Biochemist: The target is a homeobox domain-containing protein from Helobdella robusta: RKKKTRTVFSRNQVFQLESIFDLKRYLSSSERAGLATTLRLTETQVKIWFQNRRNKWKRQIASELENTN

The starting antibody Fv, numbered sequentially along each chain, is: VH: QVQLVESGGGSVQPGRSLRLSCEASGFTFSNSLMHWVRQPPGKGLEWVSSISVSGILSAYADSVKGRFTISRDNARNSLYLQMNSLRLEDTAFYYCAKSNFGNPLDVYAFQYWGQGTLVTVSS VL: QSVLTQPPSASGTPGQRVTISCSGSSSDSGIIFAYWYQQLPGTAPKLLIYRSNKRPSGVPDRFSGSRSGTSASLAISGLRSEDEADYYCAALGKGENNYGVFGTGTKVTVL

A model of the two together, with the target as the first chain:
Amino acid sequence: RKKKTRTVFSRNQVFQLESIFDLKRYLSSSERAGLATTLRLTETQVKIWFQNRRNKWKRQIASELENTN
Amino acid sequence: QVQLVESGGGSVQPGRSLRLSCEASGFTFSNSLMHWVRQPPGKGLEWVSSISVSGILSAYADSVKGRFTISRDNARNSLYLQMNSLRLEDTAFYYCAKSNFGNPLDVYAFQYWGQGTLVTVSS
Amino acid sequence: QSVLTQPPSASGTPGQRVTISCSGSSSDSGIIFAYWYQQLPGTAPKLLIYRSNKRPSGVPDRFSGSRSGTSASLAISGLRSEDEADYYCAALGKGENNYGVFGTGTKVTVL
């Protein structure tokens, strides 16, 4: 059985992606393409990273709202 | 000690350009999110623009999109705001501010501010 | 653009408790998190409250914040003359390009 491979983002790639997510949670197609080029990722890798990160963000909001009461 | 010092304000006619600078010290500039916030005299605060840690992505208020450009030079610990096609309503004190990177819920918790620089747009 | 509405003014005598409300527009689905800033005359704003109810280091505990549904509130207990300032709420916006929405501001006067 072939071993599943998954994208391993470098520490610098994660650092940059996180700081961009802080400012924009949804990228336009041109923004995604530019970011992919700059970080040496595919557009699909960037798209999936942001999809997963938005789900994490929604969970962070829900958890933090529970803590503010 | 964290310091942010704005410069480049002044009086200009409508349609002209100005470039604001913000010089930073006392923290690792390249690891910080940076922001511009403005305040017309006697009025409230308005967010203008923000930039990611390496400058790869920028965000702008609708009122300034296409006219203003935020940029940073991490080697010089400097933040900039290029303001083109200035209008009367752009008259304001302009502040630079920083927020801590690490929690996306704190991106707009501006813990440190400069003292501001005045931009006056008048005929 | 979303607008966060605050009362234009509030007042109290030394030692009193003053509260300031911050409300989203009727078209706004609510305030996710609120942030509060104090602006003393002739100075830059200072962060008082982040994520609705948390204080940065160095902010006295007589400043407190809360959030309920579509609104947020700042309370100043034990009002002092040095609290005379403008106060702004801000909120984390929901839109992709509209991060940080500031309120209309409240002038607090100490009588």
């Amino acid at each position: 059985r072939k071993k599943k491979t998954r994208t391993v983002f470098s520490r610098n790639q994660v650092f940059q992606l996180e700081s961009i997510f802080d400012l924009k949670r949804y990228l336009s197609s041109s923004e995604r393409a530019g970011l992919a080029t700059t970080l040496r990722l595919t557009e699909t890798q960037v798209k999936i990273w942001f999809q997963n990160r938005r789900n994490k963000w929604k969970r962070q909001i829900a958890s933090e709202l529970e803590n503010t009461n | 000690q964290v310091q942010l010092v704005e410069s480049g304000g002044g009086s200009v006619q409508p349609g002209r350009s100005l470039r604001l600078s913000c010089e930073a010290s006392g923290f690792t500039f390249s690891n910080s999110l940076m922001h511009w916030v403005r305040q017309p005299p006697g009025k409230g605060l308005e967010w203008v623009s923000s930039i990611s840690v390496s400058g790869i992505l920028s965000a702008y208020a609708d009122s300034v999109k296409g006219r203003f450009t935020i940029s940073r030079d991490n080697a010089r610990n400097s933040l900039y705001l290029q303001m083109n096609s200035l209008r009367l309503e752009d008259t304001a004190f302009y502040y630079c501010a920083k927020s801590n990177f690490g929690n996306p819920l704190d991106v707009y918790a501006f813990q440190y501010w400069g003292q501001g620089t005045l931009v006056t747009v008048s005929s | 653009q979303s607008v966060l509405t605050q009362p234009p003014s509030a007042s109290g005598t030394p030692g009193q408790r003053v509260t300031i409300s911050c409300s989203g527009s009727s078209s706004d689905s609510g305030i996710i998190f609120a942030y509060w800033y104090q602006q003393l005359p002739g100075t830059a704003p200072k962060l008082l409250i982040y994520r609705s109810n948390k204080r940065p280091s160095g902010v006295p505990d007589r400043f407190s914040g809360s959030r309920s549904g579509t609104s947020a509130s700042l309370a100043i207990s034990g009002l002092r003359s040095e609290d005379e300032a403008d106060y702004y709420c801000a909120a984390l916006g929901k839109g992709e390009n509209n991060y940080g929405v500031f309120g209309t501001g409240t002038k607090v006067t100490v009588l």

Structural biologist: Every structure and binding effect here is predicted by computation, not measured.

Biochemist: The first round is VH S52Y with VL R51K/G95Q/E96V. What happens?

Structural biologist: VH S52, in CDR-H2, rests on the target's helical S19 and I20. VL R51 forms a salt bridge with target E64, while VL G95 grazes target R25 and VL E96 meets target Y26. The variant scores far below the start. No reliable pose emerges; tyrosine may crowd the helix, but any of the swaps could be responsible.

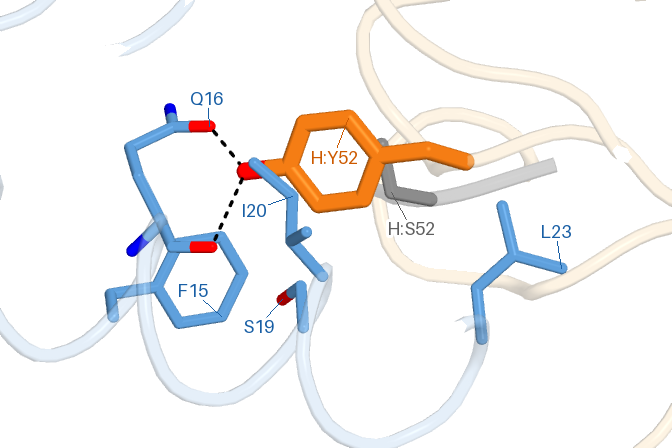
VH S52Y near target S19 and I20, with the old side chain gray, the new one orange and target residues blue. The close-ups each come from a single predicted structure, whose polar contacts are dashed; the discussion ignores those that don't recur across predictions.

Biochemist: What about VH V107A, in CDR-H3?

Structural biologist: The valine lies against target D22. Alanine outperforms it in silico and is carried forward. That contact survives, and VH Y108 now packs against target L23 and hydrogen-bonds to its backbone. The smaller side chain probably lets the loop settle closer.

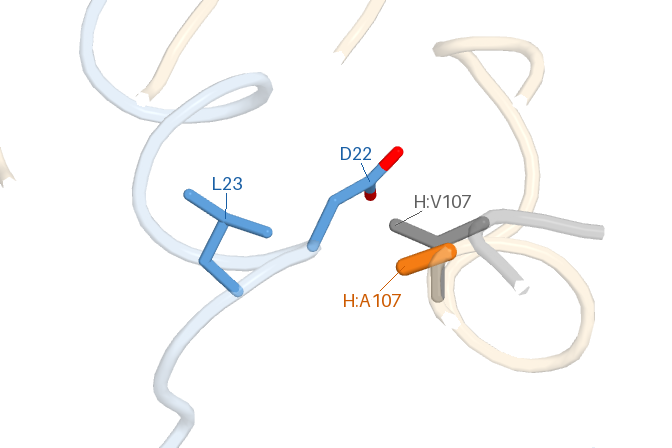
VH V107A beside target D22 and L23.

Biochemist: And VL K54R?

Structural biologist: This CDR-L2 lysine pairs with target E64. The variant scores level with the best design so far and is set aside. Arginine keeps the salt bridge, so either positive side chain seems to serve.

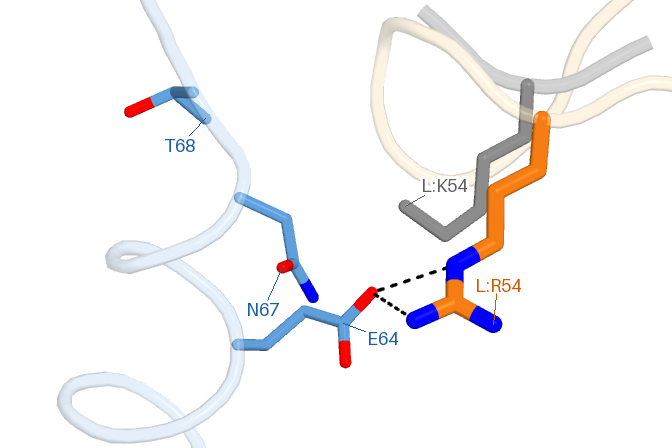
VL K54R near target E64, N67 and T68.

Biochemist: How does VH S50G/I56Q/L57P fare?

Structural biologist: In CDR-H2, VH S50 touches target L23, VH I56 covers target Q16, I20 and T38, and VH L57 meets target I20, K24 and E31. The result is a tie, so nothing is kept. Glycine and glutamine make little contact, but a new backbone hydrogen bond from VH S58 to target K24 may compensate.

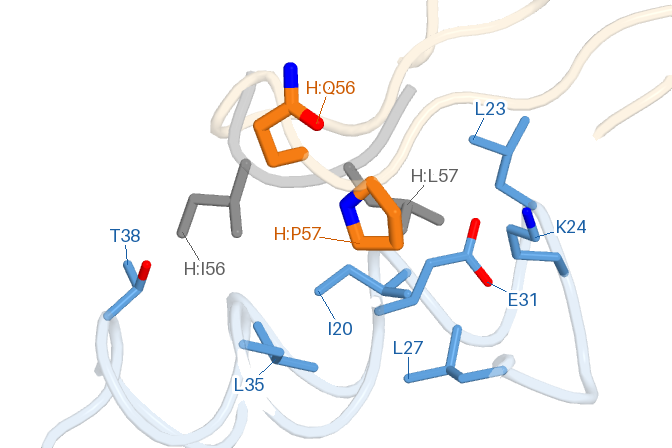
VH L57P/I56Q near target I20, K24 and T38.

Biochemist: Suppose VH L57P comes with VH F101G and VL K54N?

Structural biologist: Besides the leucine and lysine just discussed, this replaces a phenylalanine spanning target F15, E18, S19 and D22. It underperforms in silico. Proline and asparagine hold no stable contact and glycine only skims target D22, so the combined loss of packing and a salt bridge may explain it.

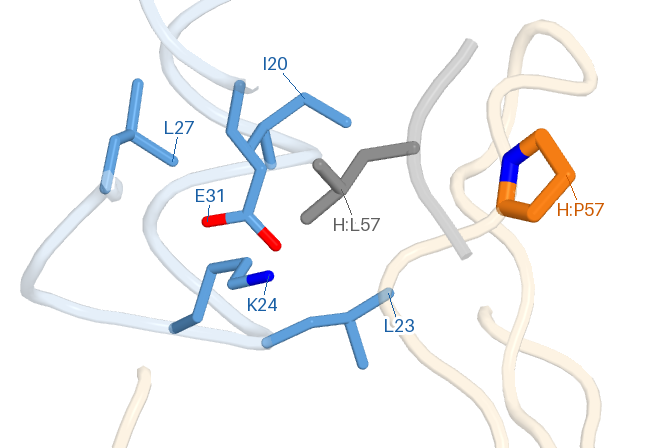
VH L57P near target I20, K24 and E31.

Biochemist: Next is VH S52Q/I56S with VL F33L/S52L.

Structural biologist: VH S52 sits on target S19, and VH I56 on target Q16, I20 and T38. VL F33 covers target E64, L65 and T68, the last brushed by VL S52. This lands far below the best design so far. Glutamine hydrogen-bonds to target Q16, but VH S56 and VL L33 cover less surface, which plausibly outweighs that.

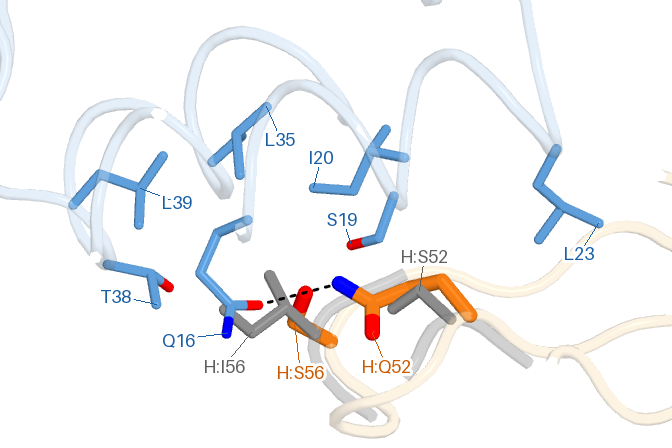
VH S52Q/I56S near target Q16, S19, I20 and T38.

Biochemist: What of VH L33F/G102P with VL L92F/N97H?

Structural biologist: VH L33 contacts target D22 and L23, and the VH G102 backbone hydrogen-bonds to that aspartate. VL L92 meets target W57, and VL N97 target K24. In silico it underperforms badly. Both phenylalanines keep their positions' contacts, but proline loses the hydrogen bond and VH S52 slips off target S19. Added bulk may displace the loops.

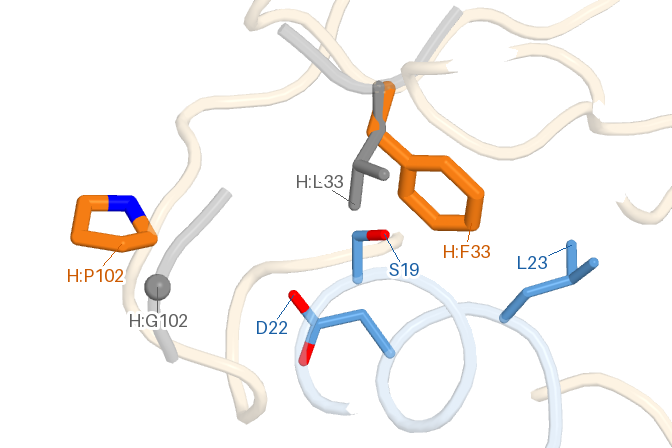
VH L33F/G102P beside target S19, D22 and L23.

Biochemist: And VH H35Y/S52K/L105D?

Structural biologist: These residues respectively graze target L23, rest on target S19 and lie along target E64. The design scores far below the best so far, with no dependable pose. Aspartate could repel the glutamate, and lysine could be too long to fit.

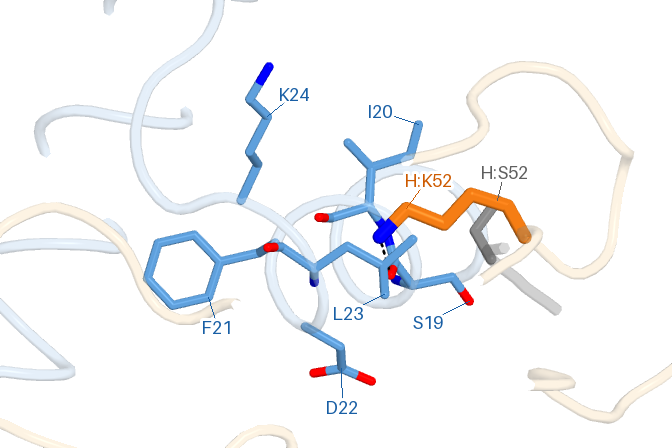
VH S52K near target S19, I20 and L23.

Biochemist: How about VH I51W/S52Q/N103K with VL K54N?

Structural biologist: VH I51 brushes target L23, VH S52 meets target S19, VH N103 hydrogen-bonds to target Q60, and VL K54 pairs with target E64. Again it underperforms heavily in silico. Both polar links vanish, tryptophan finds no partner, and glutamine shifts to target I20 and L23, suggesting a poorly seated CDR-H2.

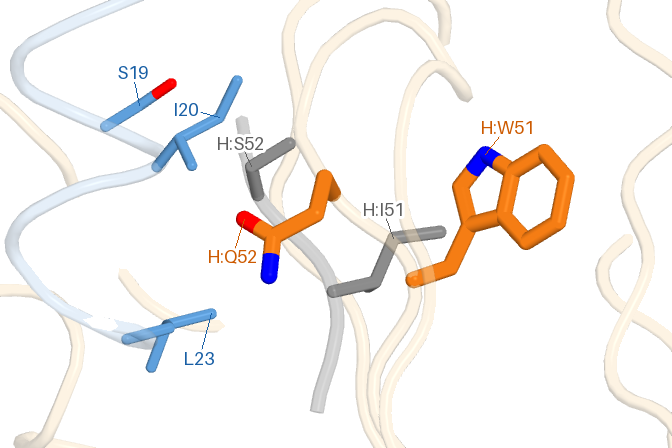
VH S52Q/I51W near target S19, I20 and L23.

Biochemist: Then VH I51R/I56V/G102K with VL F33Y?

Structural biologist: The VH originals skim target L23, pack around target I20 and hydrogen-bond to target D22; VL F33 spans target E64, L65 and T68. This scores far lower. Valine still packs, but neither new positive charge finds a partner and tyrosine keeps only target E64. Those losses may add up.

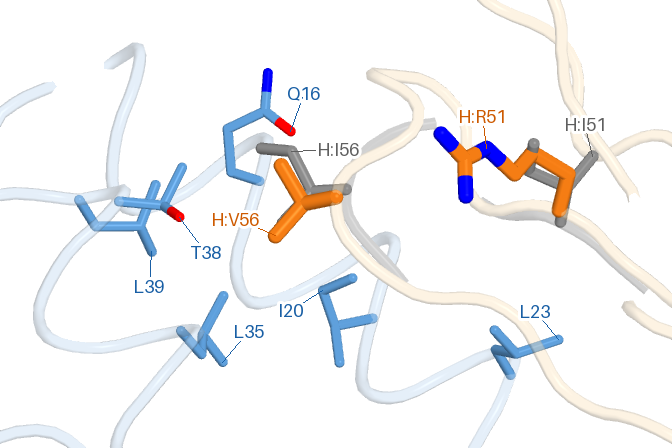
VH I56V/I51R near target I20, L23, L35 and T38.

Biochemist: What does VH N100F do alone?

Structural biologist: The asparagine hardly reaches target D22. The variant scores on a par with the best design so far and is not kept. The ring makes no lasting contact, so it probably lies outside the interface.

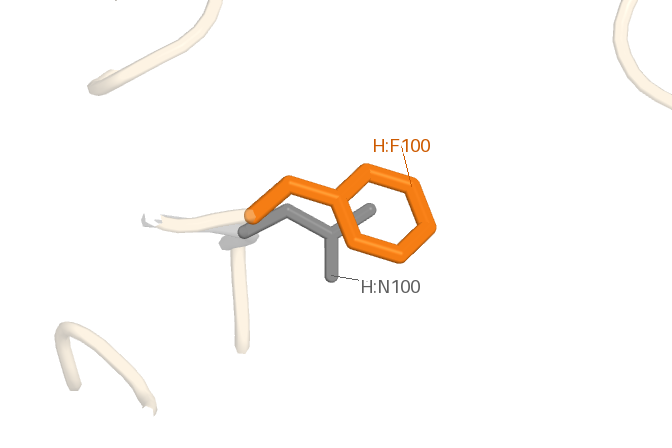
VH N100F, with no target residue close enough to draw.

Biochemist: And VH V53P/G102E/L105F with VL L92I?

Structural biologist: VH V53 packs against target F15 and S19, VH G102 bonds to target D22, VH L105 meets target E64, and VL L92 target W57. It comes out even in silico and is dropped. Proline keeps the packing, and phenylalanine spreads over target W57, Q60, I61 and E64, perhaps offsetting the contacts lost by glutamate and isoleucine.

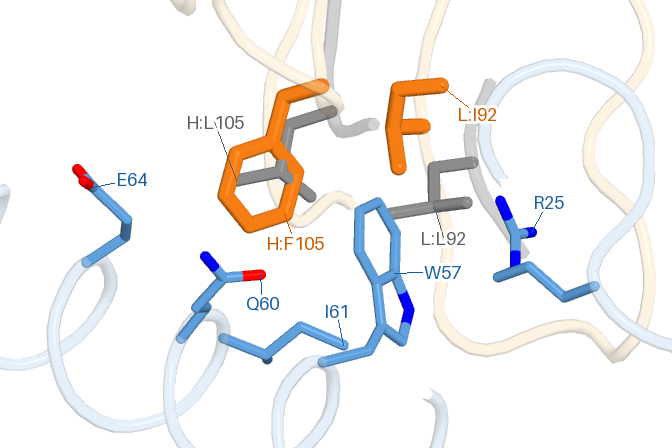
VH L105F and VL L92I near target W57, Q60, I61 and E64.

Biochemist: What about VH L57M/F101L with VL E96L?

Structural biologist: VH L57 touches target I20, K24 and E31, VH F101 the helix from target F15 to D22, and VL E96 target Y26. The trio scores above the best design so far and replaces it. Methionine adds target L23, while VL L96 keeps target Y26 and gains a backbone hydrogen bond to target R25. These gains apparently outweigh VH L101 losing steady contact, though no swap earns sole credit.

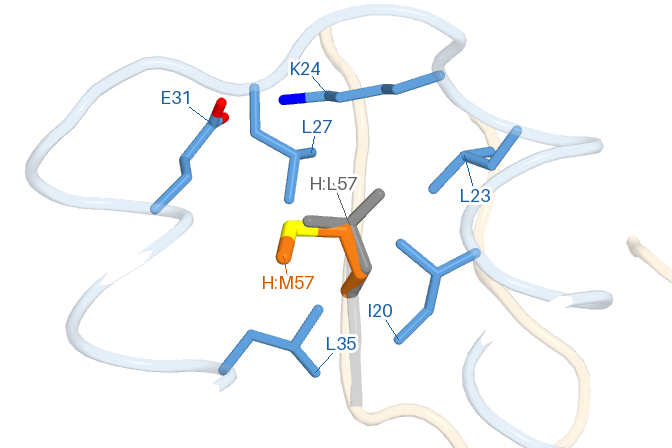
VH L57M near target I20, L23, K24 and E31.

Biochemist: From there, VH S52N/S54G/M57L/A59V?

Structural biologist: VH S52 now only skims the helix, VH S54 hydrogen-bonds to target Q16, VH M57 has the contacts just described, and VH A59 meets target L23. The set outperforms in silico and is adopted. Asparagine hydrogen-bonds to target Q16 and S19, glycine binds that glutamine through its backbone, valine reaches target K24, and leucine keeps only target I20. Asparagine may be long enough to bond without crowding, but its effect is not isolated.

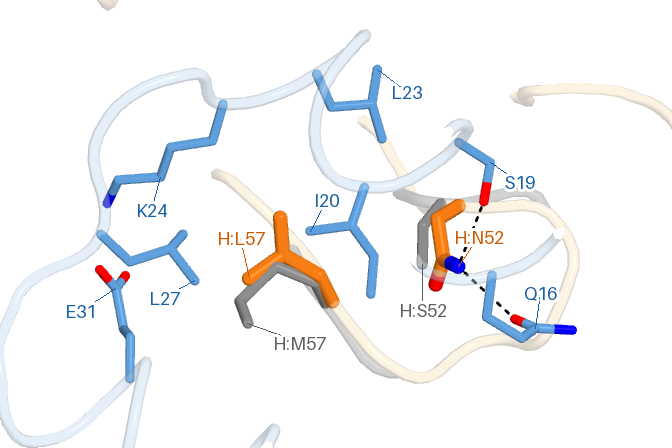
VH M57L/S52N near target Q16, S19, I20 and K24.

Biochemist: How does VH V53L/A107K/Y108V compare?

Structural biologist: VH V53 sits on target F15 and S19, VH A107 on target D22, and VH Y108 holds target L23. It falls far below the best design so far. Leucine loses target F15, valine loses target L23, and lysine approaches the positive target R25. Repulsion and lost packing are both plausible causes.

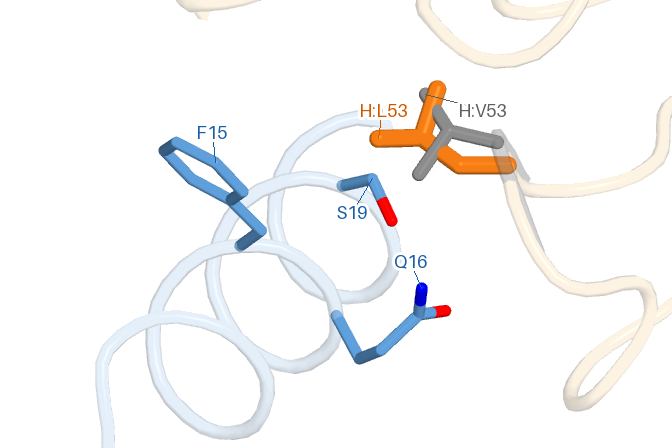
VH V53L beside target F15, Q16 and S19.

Biochemist: And VH S50I/L105N with VL I32S/L96Q?

Structural biologist: VH S50 touches target L23, VH L105 target W57 and E64, VL I32 target I61, and VL L96 target Y26 and R54. The variant underperforms sharply in silico. Asparagine hydrogen-bonds to target W57, but all three new polar residues give up packing, which that bond probably cannot repay.

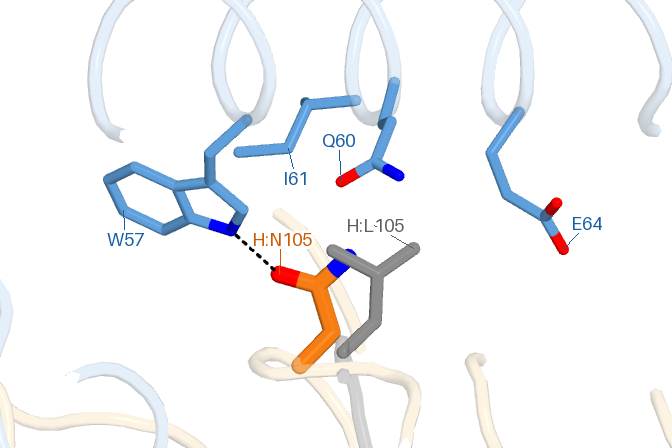
VH L105N near target W57, Q60, I61 and E64.

Biochemist: What happens with VH I51Y/G54Y/L101Y?

Structural biologist: VH I51 grazes target L23, the VH G54 backbone bonds to target Q16, and VH L101 skims target F15 and D22. It scores far below the best design so far. VH Y54 packs on the helix, but both its position and VH N52 lose their hydrogen bonds to target Q16, suggesting crowding.

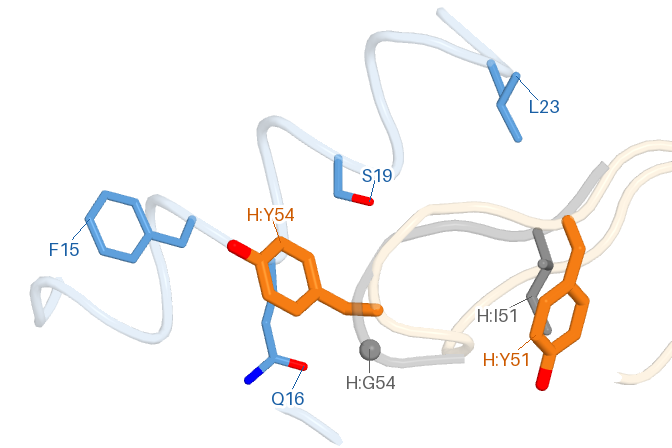
VH G54Y/I51Y near target F15, Q16, S19 and L23.

Biochemist: Which design is best overall?

Structural biologist: The one carrying VH S52N/S54G/A59V/F101L/V107A and VL E96L, which scores far above the start and has a confidently predicted interface: VH: QVQLVESGGGSVQPGRSLRLSCEASGFTFSNSLMHWVRQPPGKGLEWVSSINVGGILSVYADSVKGRFTISRDNARNSLYLQMNSLRLEDTAFYYCAKSNLGNPLDAYAFQYWGQGTLVTVSS VL: QSVLTQPPSASGTPGQRVTISCSGSSSDSGIIFAYWYQQLPGTAPKLLIYRSNKRPSGVPDRFSGSRSGTSASLAISGLRSEDEADYYCAALGKGLNNYGVFGTGTKVTVL

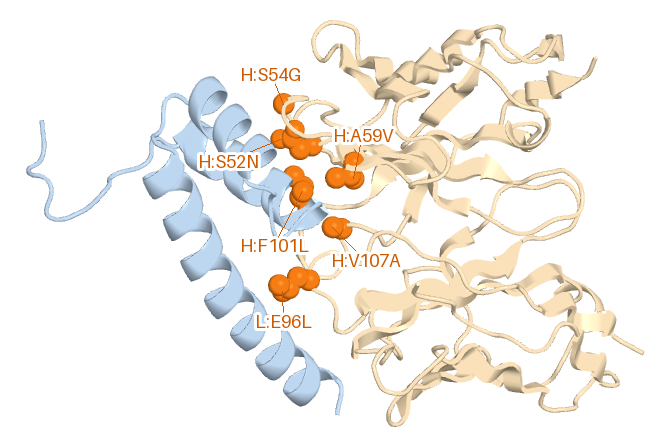
The final complex, target pale blue and binder pale orange, with side chains that differ from the start as orange spheres.

Biochemist: So what does this target want?

Structural biologist: Along target F15 to L23, the predictions favor a close fit: asparagine at VH 52 and glycine at VH 54 for hydrogen bonding, nonpolar packing from VH V53 and I56, and a small residue at VH 107 beside the tyrosine at VH 108. Only the alanine's benefit is shown by a lone swap.

They also favor leucine at VL 96 against target Y26, hydrophobic side chains at VH 105, VL 32 and VL 33 along target W57 to L65, and positive charge at VL 51 and VL 54 near target E64.

With the caution that these swaps come in groups, the predictions argue against bulky replacements at VH 51 or 54, anything larger than asparagine at VH 52, lysine at VH 107, and trading hydrophobic contacts for polar side chains.